The target is a response regulator from Cytophagales, possibly a single domain of it.

Target sequence: MMKKVECILLVDDDEATNYLNELMITELDLTEHLLQARNGKMALDLLQEHARQHQRLPNLILIDINMPVMDGFAFINAYRQLNLHSNPSLIAVLTTSPNASDMERVRNIGINDYIVKPLTEQILLKLLEKL

Starting nanobody, numbered sequentially along the chain: EVQLQASGGGLVQPGGSLRLSCAASGIILDEYWMSWYRQAPGKQREVVATITTEGIKAYQDSVEGRFTISRDMAKNTVYLQMNSLKPEDTAVYFCNAFLGFRGGEEYWGQGTQVTVSS

This is the structural model for those sequences.
Amino acid sequence: MMKKVECILLVDDDEATNYLNELMITELDLTEHLLQARNGKMALDLLQEHARQHQRLPNLILIDINMPVMDGFAFINAYRQLNLHSNPSLIAVLTTSPNASDMERVRNIGINDYIVKPLTEQILLKLLEKL
Amino acid sequence: EVQLQASGGGLVQPGGSLRLSCAASGIILDEYWMSWYRQAPGKQREVVATITTEGIKAYQDSVEGRFTISRDMAKNTVYLQMNSLKPEDTAVYFCNAFLGFRGGEEYWGQGTQVTVSS
């Protein structure tokens, strides 16, 4: 039986990437609720509104590290400072081009899931096993 | 007890090659992010290359295409193959093992000197 989580948040400025990831998650029936944002600011606003209205907060956040407006590092820092729920999200960082300095930044903020795009079914299922 | 033993440094001419080795005991390599760091005189220690638990490799921009990180699970050893060496690669190189789960685990090896000079 495939594990199904209550909420996943996708944060990526690329519409095509968001669409393909949504299709995969929906076809595999992996979550009750799927949230999407096209930058870190939108994602942060969305999560604050959900918390205020006592709506579901994500078990898994999939976030592109390189985005305009608010990059993935800035989002992660801001989100954690808000401390919106007691059971923190699993955060996985996505990139098209891995770089050692970015990996070091990711590990220093306590994230162990660093993924080279594209997101695949195999990678996603492995992440869900950690929940 | 965890130990990381780095070796393979030396003096080499510009354009030459070296292979660094980091023999690990007390850990299983694919359970940790394994990295090579370097520290040149008067500079801060900087990350050079990392291989994740899943085997994703990443490099500092200045060494991309010249250096290759790898691991041999049978020998429990991480390598840094350094090709086309330049004087600015001169530094003490350190092996690092990192796991950020549940309070974090980090281990450092002793350094091995790499000197690139005519």

All structures here are models, so every effect on binding is a prediction rather than a measurement.

Q: What does A58E + F98Y do to the starting binder?

A: The modelled interface deteriorates sharply. Originally, the binder's A58 in CDR2 rests against target P98, N99 and M103, and its F98 in CDR3 lies against target R107. The variant cannot be placed reliably on the target. Glutamate may be too large or too charged for the alanine's niche, but the two edits cannot be separated here. The starting design remains the incumbent.

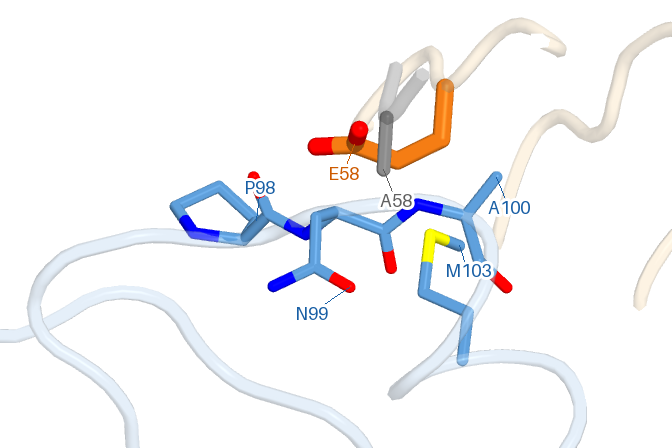
A58E beside target P98, N99, A100 and M103, with the old side chain gray, the new one orange and target residues blue. Dashes in these pictures mark polar contacts in a single prediction; the text goes by what most predictions agree on, which may be fewer bonds.

Q: How does W33Y + G100E compare?

A: The pair is predicted to be neutral. In CDR1, the binder's W33 spreads over target M103, V106, R107, N112 and Y114, whereas tyrosine hydrogen-bonds to the N112 backbone instead. In CDR3, E100 keeps the glycine's backbone bond to target N112 and also leans against that residue. New polar contact may offset lost ring surface. Neither edit is kept.

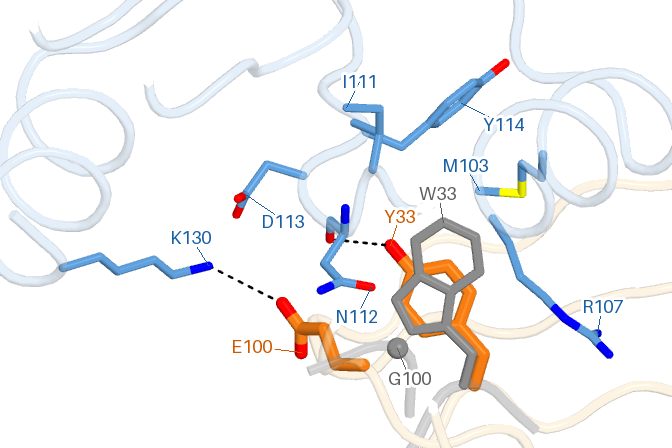
W33Y + G100E near target M103, R107, N112 and Y114.

Q: What about K57R + A58E, both in CDR2?

A: This variant ranks far lower and is dropped. The binder's K57 only grazes target P98, while A58 sits snugly against P98, N99 and M103. After the edits, there is no dependable model of the complex. A58E has now accompanied this result with two different partners, which makes it the likelier cause.

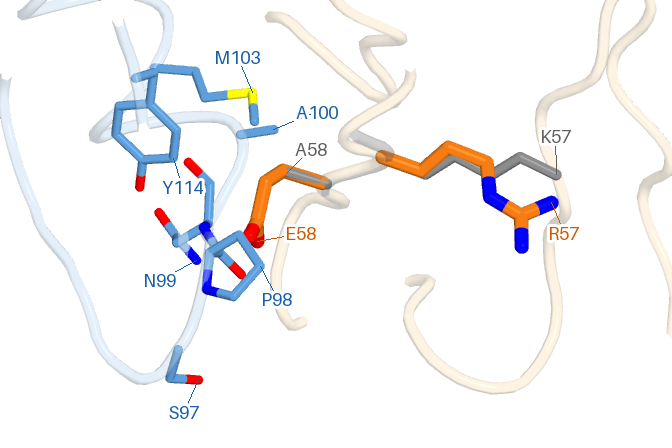
K57R + A58E laid onto the earlier design's pose, near target P98, N99 and M103.

Q: What follows from E54D + F101S?

A: Together they are expected to help. The binder's E54 in CDR2 forms a salt bridge with target K126, which the shorter aspartate does not hold in this model. In CDR3, F101 has no lasting contact with the target, and serine just reaches target N112. Removing an idle hydrophobic ring might suit the loop, but these contacts do not explain the gain. Both edits enter the incumbent.

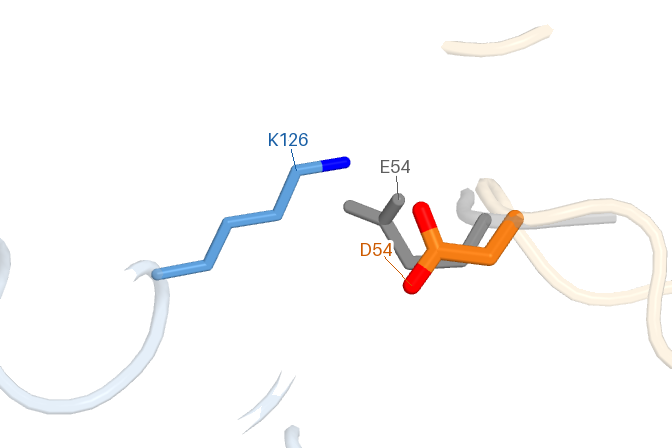
E54D and target K126.

Q: What happens with G100P in CDR3?

A: It is predicted to be beneficial and is carried forward. Glycine and proline both only brush target N112, and the binder's framework Y37 loses a hydrogen bond to target R107, so no added contact accounts for the result. Proline restricts the backbone and may hold the loop closer to its bound shape.

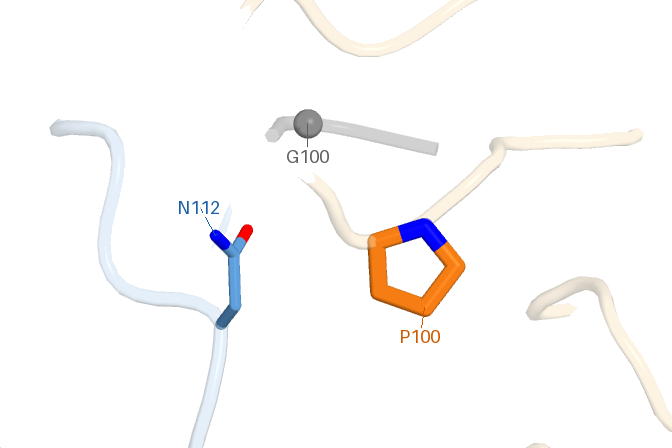
G100P next to target N112.

Q: How does A58R + E106D fare?

A: It is predicted to diminish binding greatly. In the incumbent, A58 nestles against target P98, N99, A100 and M103, and E106 in CDR3 forms a salt bridge with target R107. The variant yields no trustworthy pose. Arginine could crowd position 58, as glutamate may have done, and the shorter aspartate could fall short of R107. Both edits are discarded.

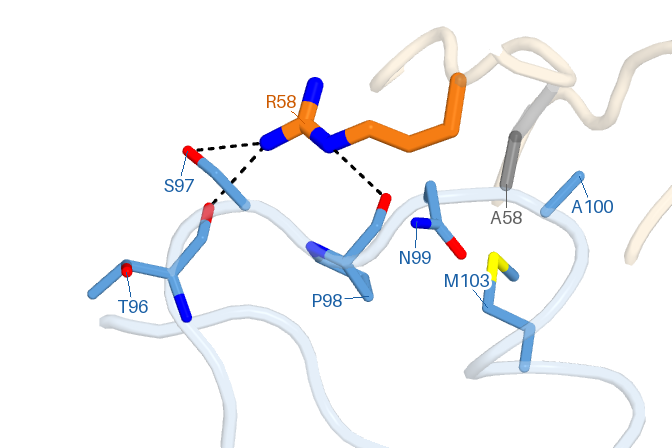
A58R near target P98, N99, A100 and M103.

Q: What is the effect of Y59F in CDR2?

A: The ranking is essentially unchanged, so the incumbent stands. The binder's residue 59 hydrogen-bonds to target A100, backbone to backbone, with either ring in place. The tyrosine hydroxyl plays no part in that bond and appears dispensable.

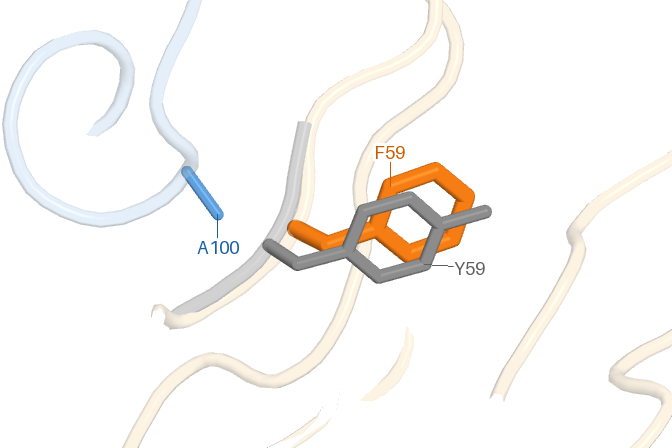
Y59F beside target A100.

Q: And Y59Q + S101N?

A: The modelled interface holds level. The binder's Q59 preserves the backbone bond to target A100, suggesting that no ring is needed there. In the incumbent's model, binder S101 has a backbone hydrogen bond with target N112, which fades to a light touch with asparagine. Neither edit is adopted.

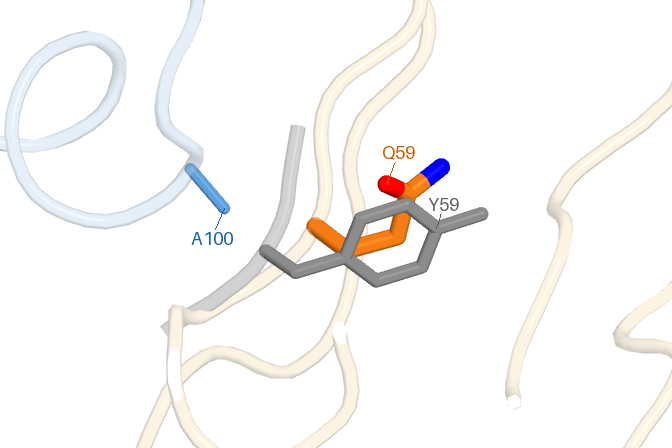
Y59Q beside target A100.

Q: Where does R102S in CDR3 leave the design?

A: It ranks about the same and is not retained. The binder's R102 only skims target N112, and serine has no persistent contact. The long, positive side chain seems to contribute little at this edge of the interface.

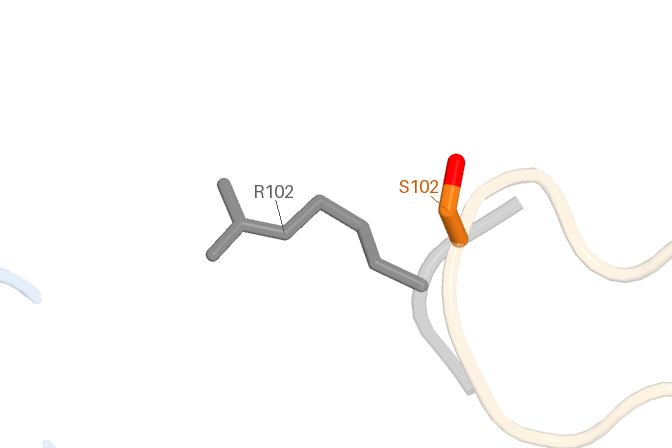
R102S, with no target residue close enough to be drawn.

Q: What does S101D do in the same loop?

A: It is expected neither to help nor to hurt. As with asparagine, the binder's backbone bond to target N112 gives way to a glancing contact. That bond appears to matter little, and the negative charge finds no partner. Serine stays.

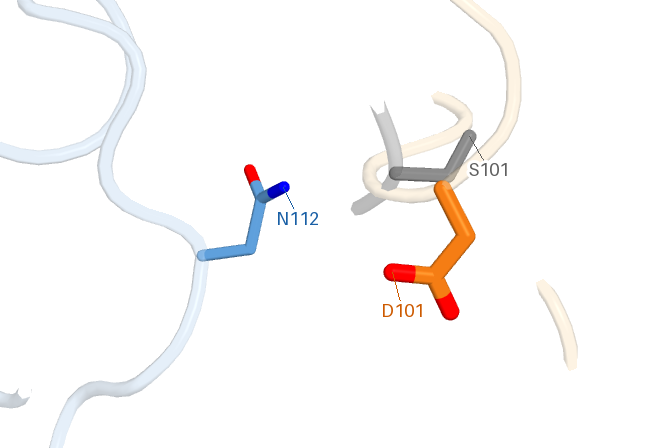
S101D near target N112.

Q: What comes of Y59G?

A: The modelled interface improves, and this variant becomes the incumbent. The backbone bond to target A100 survives without any side chain, while contacts shift elsewhere. Binder W33 gains contact with target V106, and binder Y37 regains its hydrogen bond to target R107. Against that, binder T52 leaves target M103, and binder D54 approaches the similarly charged target D113. Since phenylalanine and glutamine brought no gain, glycine's small size or backbone freedom may be what lets the binder settle better.

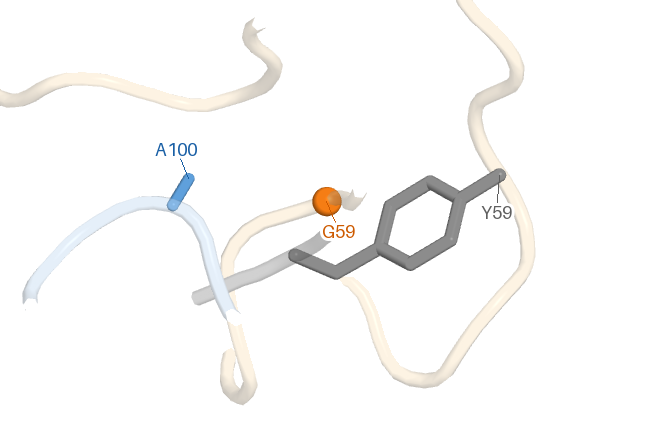
Y59G beside target A100.

Q: How does L99R in CDR3 compare?

A: It is predicted to be neutral, leaving the incumbent in place. Neither leucine nor arginine makes a sustained contact with the target, which probably explains why such different chemistry is tolerated at this binder position.

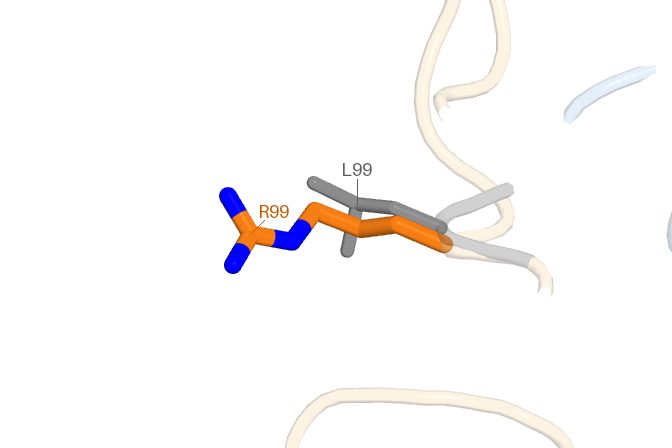
L99R, with no target residue near enough to be shown.

Q: What is the result of W33Y + G59Y?

A: The combination is expected to hurt a great deal and is set aside. The binder's W33 covers target M103, V106, R107, N112 and Y114, but tyrosine only grazes N112 and Y114. Restored Y59 keeps the backbone bond to target A100, while neighbouring CDR2 contacts rearrange and binder Q60 loses a hydrogen bond to target S101.

Undoing the glycine edit probably costs something, as does shrinking the ring. W33Y was tolerated alongside G100E, but there it made a hydrogen bond to target N112 that is absent here.

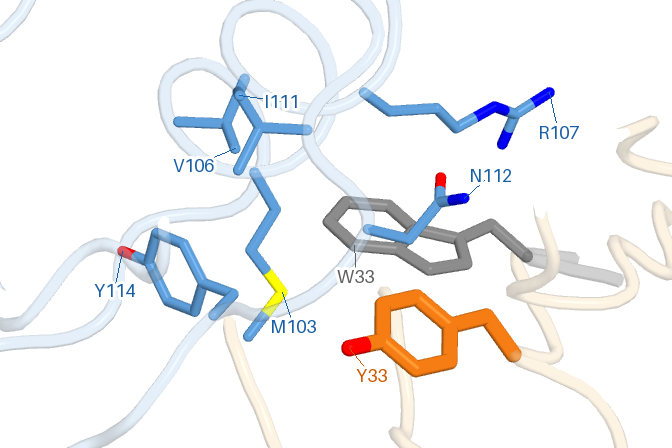
W33Y near target M103, V106, R107, N112 and Y114.

Q: What do I56V + A58G do in CDR2?

A: They are predicted to boost binding, and both join the incumbent. The binder's V56 keeps isoleucine's contacts with target Y114 and V116, and trades M103 for P98. G58 only lightly meets target P98, N99, A100 and M103, and binder T52 gains contact with target Y114. Smaller residues may let this stretch seat more comfortably, though neither edit is tested alone.

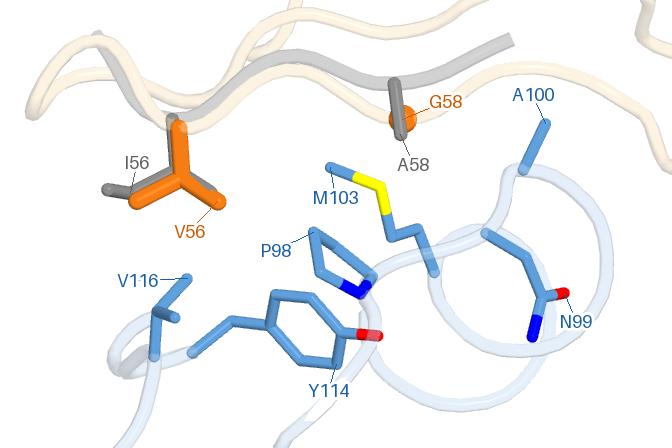
I56V + A58G near target P98, N99, A100, M103, Y114 and V116.

Q: How about F98L + S101G in CDR3?

A: This variant ranks lower and is not taken forward. The binder's L98 still lies against target R107, and position 101 brushes target G110 as either serine or glycine. However, R107 loses its hydrogen bond from binder Y37 and its contact with binder P100. A flat aromatic ring may support the arginine better than leucine does, although glycine could also loosen the loop.

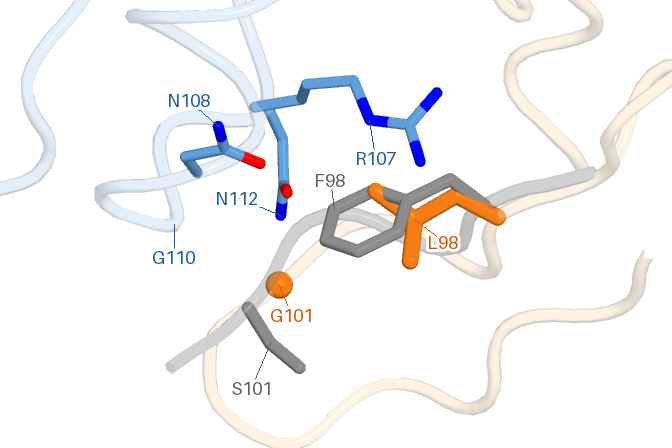
F98L + S101G near target R107, N108, G110 and N112.

Q: What does F98Y do by itself?

A: Predicted binding is about the same, so phenylalanine stays. Both binder rings lie against target R107, consistent with an aromatic face being useful and the hydroxyl adding little. Although the background has changed, this also points toward A58E as the trouble in the first variant.

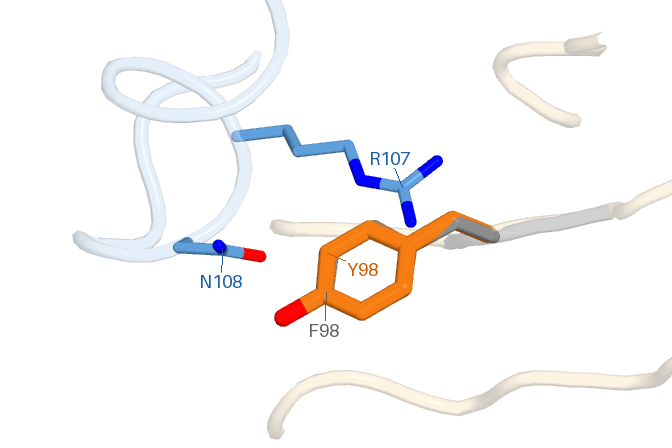
F98Y beside target R107 and N108.

The best design overall carries E54D + I56V + A58G + Y59G + G100P + F101S. It ranks far higher than the start, and its interface is modelled with confidence.

Final sequence: EVQLQASGGGLVQPGGSLRLSCAASGIILDEYWMSWYRQAPGKQREVVATITTDGVKGGQDSVEGRFTISRDMAKNTVYLQMNSLKPEDTAVYFCNAFLPSRGGEEYWGQGTQVTVSS

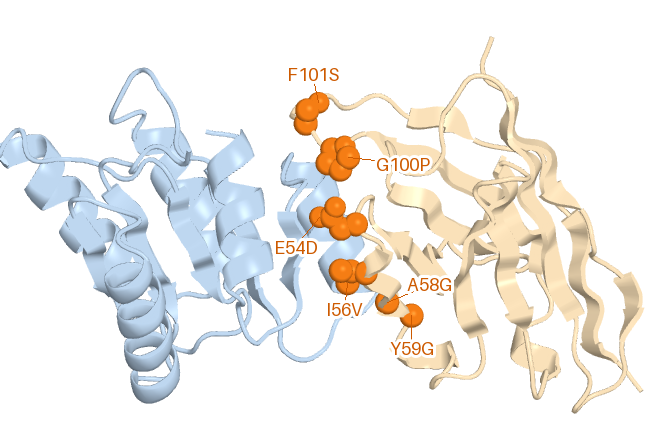
The final complex, with the target pale blue, the binder pale orange and side chains that differ from the start as orange spheres.

The predictions favor a binder that surrounds target R107. In the final model, binder S35, Y37 and N96 hydrogen-bond to it, E106 supplies a salt bridge, and F98 and P100 lie against it. An aromatic ring at 98 and proline at 100 suit this region. Tryptophan is the safer choice at binder position 33, where it spans target M103, V106, R107, N112 and Y114. The framework contributes too, with Y37 and V47 meeting target E104.

In CDR2, the predictions favor small residues: valine at 56 against target P98, Y114 and V116, glycine or alanine at 58, and glycine at 59, whose backbone bonds to target A100. Binder D54 reaches target K126 in the final model, though it also lies near the like charge of D113. Binder positions 99, 101 and 102 accept the polar or charged replacements tried singly, with little predicted change.

Above all, avoid long, charged side chains at binder position 58, since every variant carrying one lacks a reliable pose. Be wary also of combinations that shrink W33 or remove the ring beside target R107.